Researcher: This site mixes oily rings with histidines, cysteines and charged groups, so a binder has to cover nonpolar surface without leaving polar atoms unpartnered. The target is the cytochrome b6-f complex iron-sulfur subunit from Reichenbachiella.

The target sequence is: MVCLGAIAGGSVLSSCAKVYYAQYSVENNSIKIAKSEFEERSAVVVKDDRLPAPIYLLKEDESYSAVLMLCTHKECEVAPFGQELHCPCHGSEFTNKGKVLTGPAEEDLKKFKVTTNDTFIFIA

The starting minibinder, 66 residues long, is: QSPEERAARYMEIMGEGFKENREKYKEFKKKNPDTKENKEELDRIFEKNAAKLRQKLKEEGLPVPP

Predicted structure:
Amino acid sequence: MVCLGAIAGGSVLSSCAKVYYAQYSVENNSIKIAKSEFEERSAVVVKDDRLPAPIYLLKEDESYSAVLMLCTHKECEVAPFGQELHCPCHGSEFTNKGKVLTGPAEEDLKKFKVTTNDTFIFIA
Amino acid sequence: QSPEERAARYMEIMGEGFKENREKYKEFKKKNPDTKENKEELDRIFEKNAAKLRQKLKEEGLPVPP
């Protein structure tokens, strides 16, 4: 577990809350992540400076979901909190698959297409 | 305070704030139809709660969300 956001401005202390940042590469404009990243955890965060916010990649059984961690209310970055994703700015709540639960946000988080082969996960 | 203790305190404060927001959201939606005026009132309620939460974080020297 790495506290990569602990020094940057903003929510320094919340970045020490057991968030795993996945190793990834980019291939054909898709983010490519090894399935081995999920050997000890069910969720990883992909941080790429070309995106307006990180991607939350969740594994459930044999499937994966990927959502943009950008709150649909006022575009604050959401963070894992319990089994959900919470916006620290105004308290919007989303499922860990990005479905809105509690306003003021009214729309689900942006979803990405996820495909896999035996070894890799591709997010587009 | 250690970094771990500060992180735990931050999460405690944020958790209390989320619980309060959730309760106010449910109560408001139960009593108020989903009109444009009521959506604006809900925004004002959440902005006020967010400001209160930011102030509490500032007073304890913890990171303040935008």

How do the two meet?

Modeller: Every structure and binding change here is a prediction, with nothing measured in the lab. The binder's first helix lays M11, M14 and F18 on the target's surface around F81 and P88, while its R22 forms a salt bridge with target E93. From the second helix, D43 and E47 hydrogen-bond to target H73 and H90. The tail prolines P65 and P66 rest on target P88 and C89.

Researcher: Tell me whether the binder mutation A7I affects binding.

Modeller: It seems to: predicted binding improves. A7, in the first helix, has no steady contact, whereas isoleucine reaches target C16. That added nonpolar contact may outweigh the loss of a hydrogen bond from binder N21 to the backbone of target H90. This variant becomes the current lead.

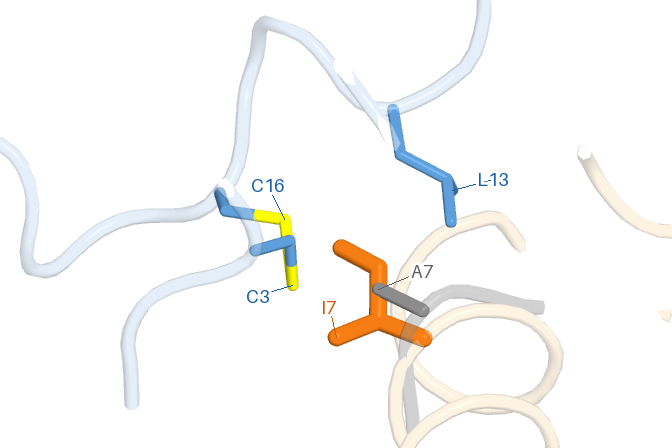
A7I near target C3, L13 and C16, with the old side chain gray, the new one orange and target residues blue. Here and below, any dashes link polar atoms that lie close in one sampled model; the text follows the consensus of the predictions, so the two can differ.

Researcher: Do M11K and Y25W together bring about stronger binding than the current lead's?

Modeller: Yes, stronger binding is predicted, and both are carried forward. In the first helix, M11 packs against target F81, while lysine only grazes F81 and C16. Tryptophan keeps the tyrosine's contacts with target T102 and G103, and its broader ring may cover that loop better. The binder also shifts, so neither mutation can take the credit alone.

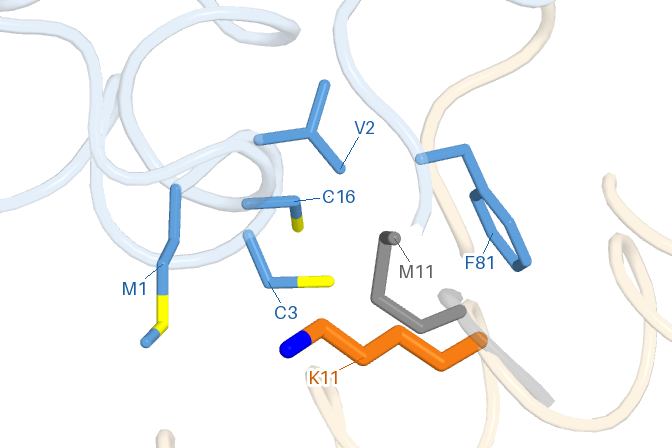
M11K with target residues including C3, C16 and F81.

Researcher: Does the variant with F46E and E47Q show enhanced affinity?

Modeller: No, predicted affinity is greatly diminished. These neighbours sit in the second helix. F46 covers target H90 and P104, but glutamate keeps only P104, and Q47 loses the hydrogen bond to H90. Binder D43 also lets go of target H73. Neglecting the histidines is a plausible cause, though the two mutations' shares are unclear.

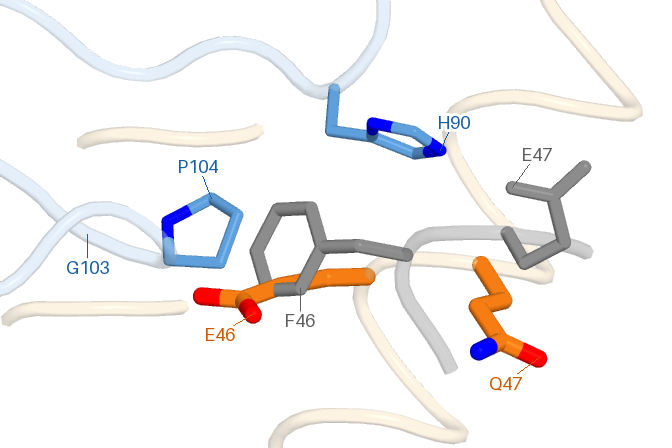
F46E and E47Q beside target H90, G103 and P104.

Researcher: Is the variant with E4N, I7A and K48E worth synthesizing if my goal is tighter binding?

Modeller: Yes, likely worth it: predicted binding improves, making it the current lead. Positions 4 and 48 have no steady target contact before or after, and restoring A7 gives up target C16, so that contact is dispensable here. Elsewhere, binder N21 gains hydrogen bonds to the backbone of target G91 and G103. Target E106 loses both a salt bridge with binder K39 and an unfavorable neighbour in binder D34. The gain may be indirect, and no single mutation is isolated.

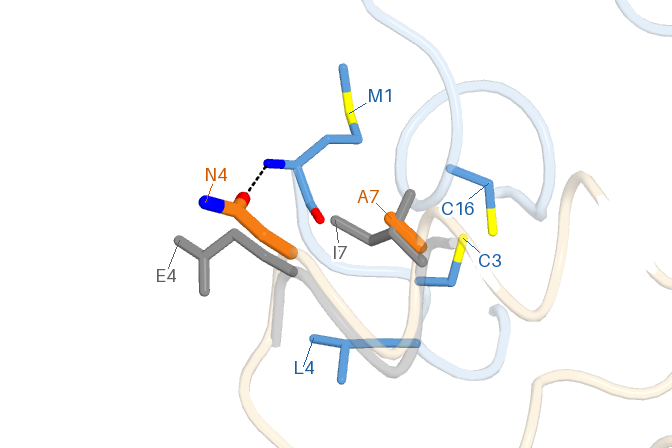
I7A and E4N near target M1, C3, L4 and C16.

Researcher: Tell me whether A50I affects binding.

Modeller: It seems to: predicted binding weakens sharply. A50, in the second helix, sits against target H90. Isoleucine meets C89 instead, the binder moves, and its M14 and F18 both lose target P88. I infer that the space fits a methyl group but not a bulky branched side chain.

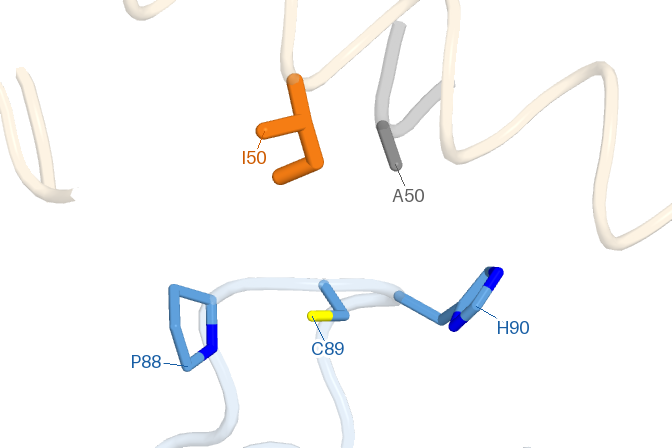
A50I beside target P88, C89 and H90.

Researcher: Does D43A bring about stronger binding?

Modeller: No, binding is expected to be much weaker. In the current lead, D43 hydrogen-bonds to target H73 and forms a salt bridge with K74. Alanine can do neither, and binder N21 also loses its bond to target G103. This polar patch appears to need a hydrogen-bonding partner.

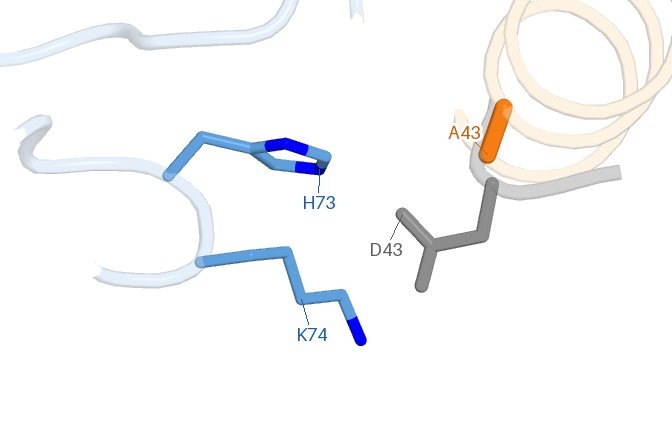
D43A beside target H73 and K74.

Researcher: Does the F18H variant show enhanced affinity?

Modeller: No, predicted affinity falls steeply. From the first helix, F18 nestles among target F81, H86, C87, P88 and G91. With histidine there is no reliable placement of the binder, so its contacts are unknown. A smaller, more polar ring is probably a poor substitute in that hollow.

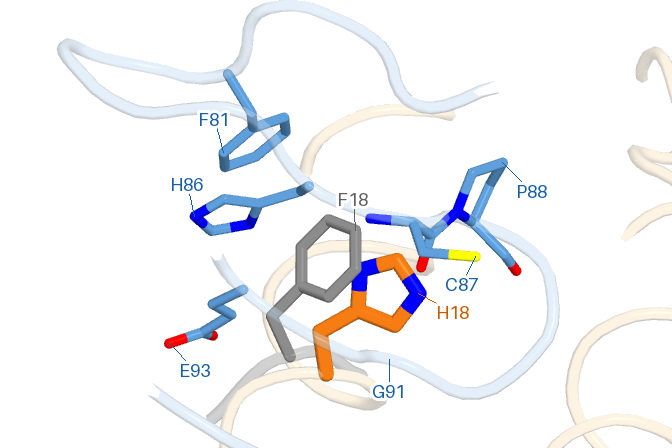
F18H, laid onto the earlier design's pose, with target F81, H86, C87, P88, G91 and E93.

Researcher: Is F46L worth synthesizing for tighter binding?

Modeller: No, it is predicted to bind worse. F46 now rests on target P104, and leucine touches both P104 and H90. However, the binder shifts and its F18 loses target C87 and G91. A flat ring against the proline may seat the binder better than leucine does.

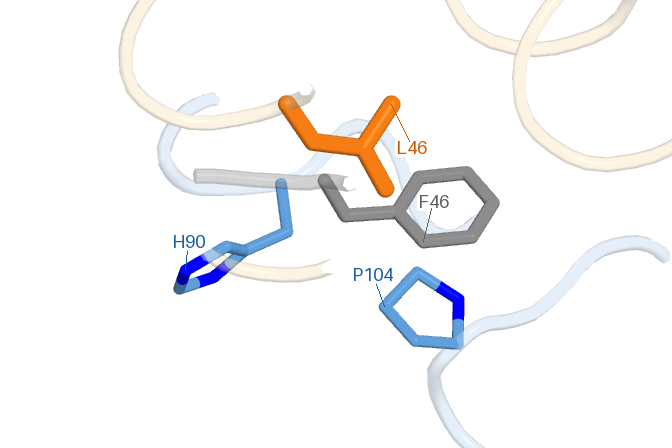
F46L beside target H90 and P104.

Researcher: Tell me whether N21P affects binding.

Modeller: It seems to: modelled binding weakens greatly. N21 bonds to the backbone of target G91 and G103, while proline makes no lasting contact. The binder slides, and its F18 leaves target F81, H86 and C87. Losing the side-chain amide is a likely cause, and proline may also strain the first helix.

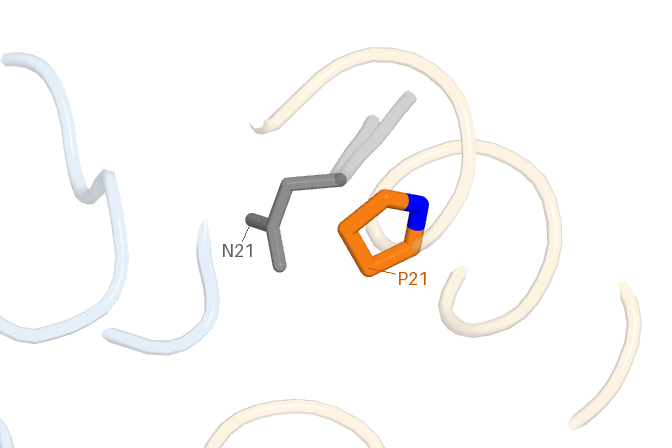
N21P, with the old binder laid onto the new pose and no target residue close enough to draw.

Researcher: Does D43E bring about stronger binding than the current lead's?

Modeller: Yes, stronger binding is predicted, and this becomes the current lead. Glutamate keeps the hydrogen bond to target H73 and also packs against it, although the salt bridge with K74 goes. The extra methylene seems to give a better fit to the histidine. Taken with D43A, this suggests H73 is the more important partner.

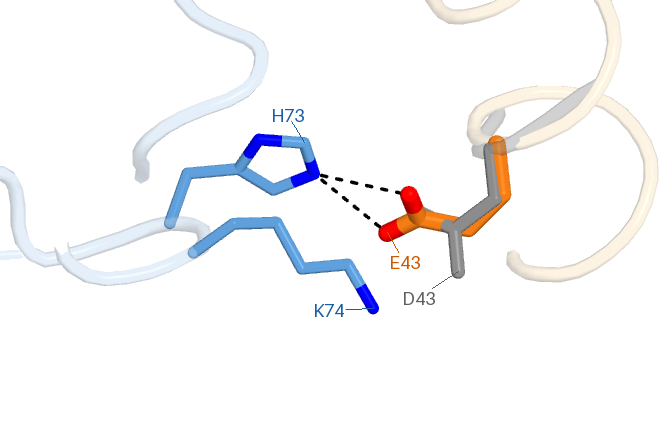
D43E beside target H73 and K74.

Researcher: Does the variant with E47Q and A50I show enhanced affinity?

Modeller: No, it is predicted to be far lower. Both original residues engage target H90, E47 by a hydrogen bond and A50 by packing. The variant finds no trustworthy binding arrangement, so I can't describe new contacts. A50I is already damaging alone, which leaves the cost of E47Q uncertain.

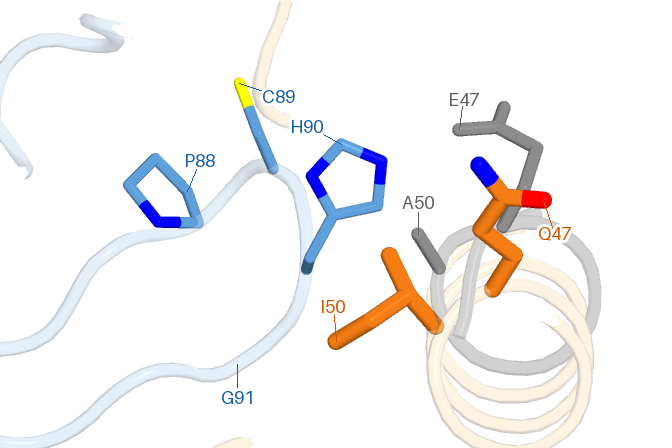
A50I and E47Q with target P88, C89, H90 and G91.

Researcher: Is N21A worth synthesizing?

Modeller: No, it is expected to bind much worse. Alanine cannot make the bonds to target G91 and G103, the binder shifts, and its F18 again leaves target F81 and H86. Because alanine suits a helix, this points to the missing amide as the problem shared with N21P.

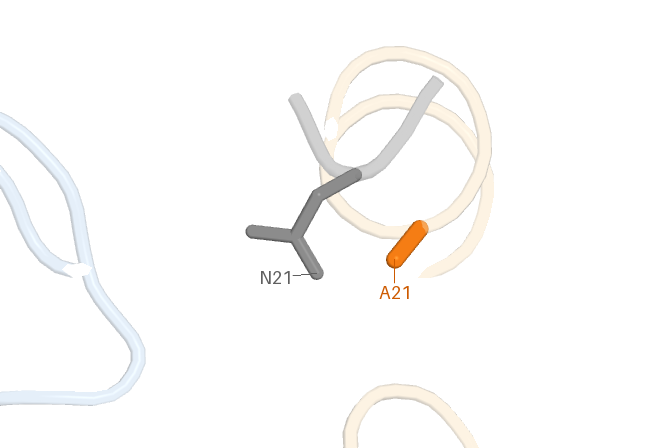
N21A, with the old binder laid onto the new pose and no target residue near enough to show.

Researcher: Tell me whether K11R affects binding.

Modeller: It seems to: predicted binding weakens. Lysine by now packs against target F81, and so does arginine, with the same charge. The local contacts don't explain the result. Farther away, binder W25 loses target P104 and E106, and binder T35 loses its hydrogen bond to E106.

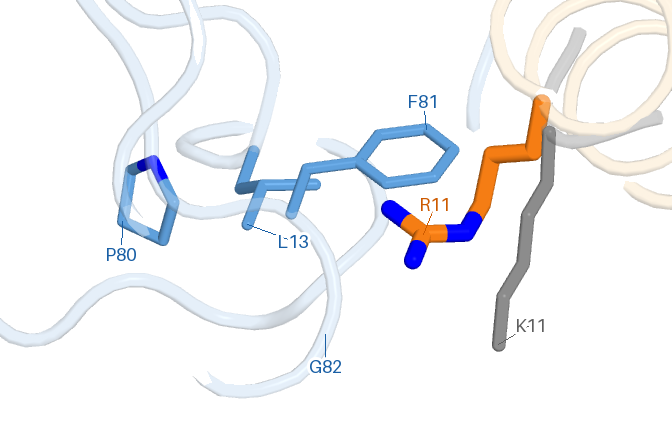
K11R near target L13, P80, F81 and G82.

Researcher: Does L42D bring about stronger binding?

Modeller: No, predicted binding drops sharply. L42, in the second helix, lies against target P104. Aspartate gives that up and puts a negative charge near target E106, so lost packing and repulsion probably combine. Binder E43 also trades its packing on target H73 for a salt bridge with K74.

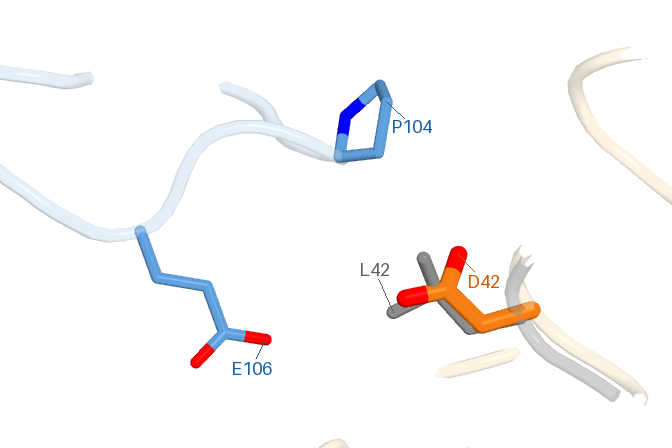
L42D beside target P104 and E106.

Researcher: Does the variant with Y10E and F18L show enhanced affinity?

Modeller: No, computed affinity is greatly diminished. Y10, in the first helix, covers target V12 and C16, and F18 fills the hollow by F81. With both rings gone, the binder can't be placed with confidence. Lost nonpolar packing is a reasonable guess, but I can't divide the blame.

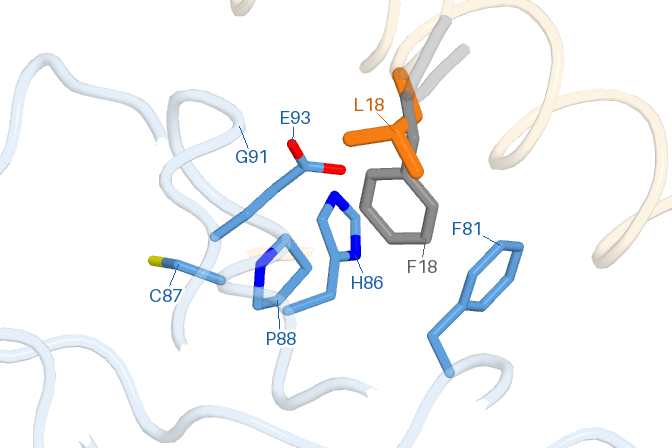
F18L with target F81, H86, C87, P88, G91 and E93.

Researcher: Is P63L worth synthesizing for tighter binding?

Modeller: No, it is predicted to bind far worse. P63, in the binder's tail, rests on target A6 and C16, whereas leucine has no steady contact. The binder moves, its P65 leaves target P88, and its A50 leaves H90. Proline's rigidity may hold the tail in shape, which a flexible oily residue would not.

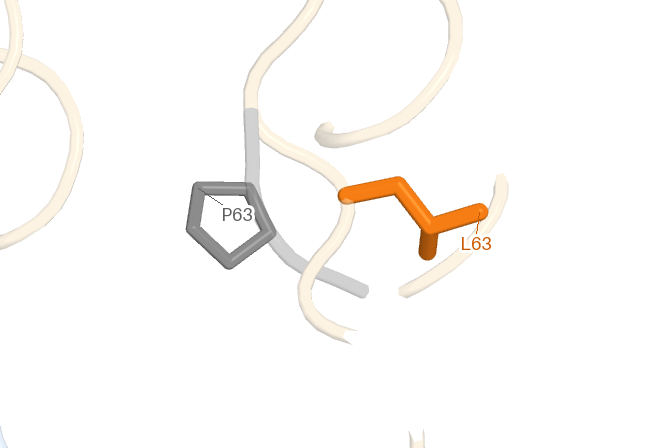
P63L, with the old binder laid onto the new pose and no target residue within drawing range.

Researcher: Tell me whether E47S affects binding.

Modeller: It seems to: predicted binding weakens greatly. E47 hydrogen-bonds to target H90, but the short serine only brushes it. Binder N21 and W25 also lose contacts on the target's loop from G103 to E106. This variant isolates position 47. Since glutamine also misses the bond when paired with F46E, both reach and a carboxylate may be needed.

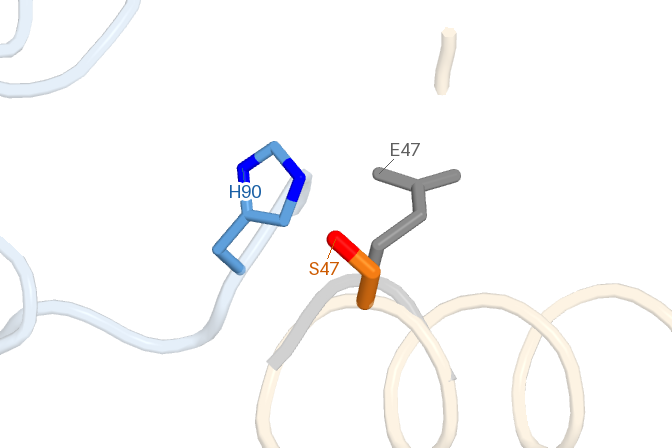
E47S beside target H90.

Researcher: Does R54Q bring about stronger binding?

Modeller: No, much weaker binding is predicted. R54, in the second helix, only skims target C89, and glutamine has no steady contact. So small a local change doesn't account for the drop. The effect may be indirect, since binder W25 and T35 lose target E106, and binder L42 loses P104.

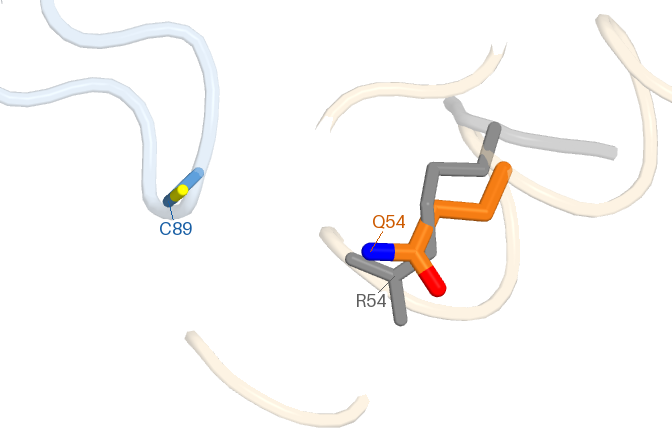
R54Q beside target C89.

Researcher: Does the variant with G15L, F18W and P66E show enhanced affinity?

Modeller: No, predicted affinity is far lower. In the first helix, L15 packs against target F81, which glycine hardly reaches. W18 keeps F81 and H86 but loses C87, P88 and G91, and E66 retains little of the tail proline's contact with C89. Binder N21 also loses its bonds to target G91 and G103. Crowding around the hollow is plausible, though no one mutation can be blamed.

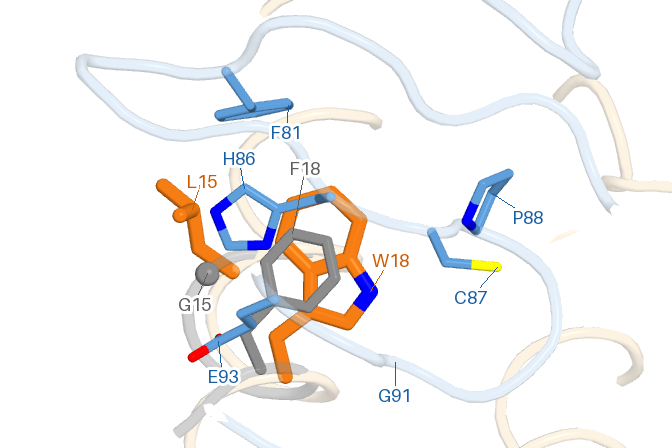
F18W and G15L with target F81, H86, C87, P88, G91 and E93.

Researcher: Which design comes out best overall?

Modeller: The lead established by D43E, which carries E4N, M11K, Y25W, D43E and K48E relative to the start. It is predicted to bind far better than the starting design, and its interface is modelled with confidence.

Its sequence is: QSPNERAARYKEIMGEGFKENREKWKEFKKKNPDTKENKEELERIFEENAAKLRQKLKEEGLPVPP

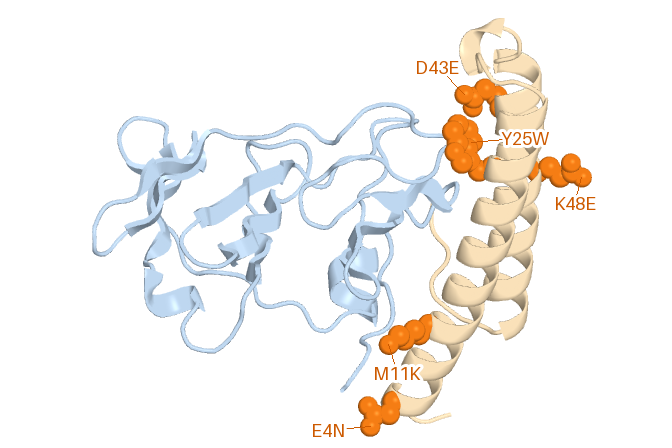
The whole final complex, with the target pale blue, the binder pale orange and side chains that differ from the start as orange spheres.

Researcher: What does this target want from a binder?

Modeller: The predictions favor phenylalanine at binder position 18, filling the hollow from target F81 to G91, and asparagine at 21, bonding to the backbone of target G91 and G103. They favor glutamates at 43 and 47 for target H73 and H90, with a small alanine at 50. Target P104 is best served by nonpolar cover from binder L42 and F46, and the tail by proline at 63.

Lysine is preferred to arginine at 11, and arginine to glutamine at 54, for unclear reasons. Binder Y10, W25 and P66 contribute packing, and R22 a salt bridge, but none is varied alone.

The predictions argue against bulk at 50, an acid at 42 near target E106, and short side chains that abandon the hydrogen bonds at 21, 43 or 47. They also discourage replacing F18, most clearly with histidine. A new contact is a poor trade when it pulls that ring out of its hollow.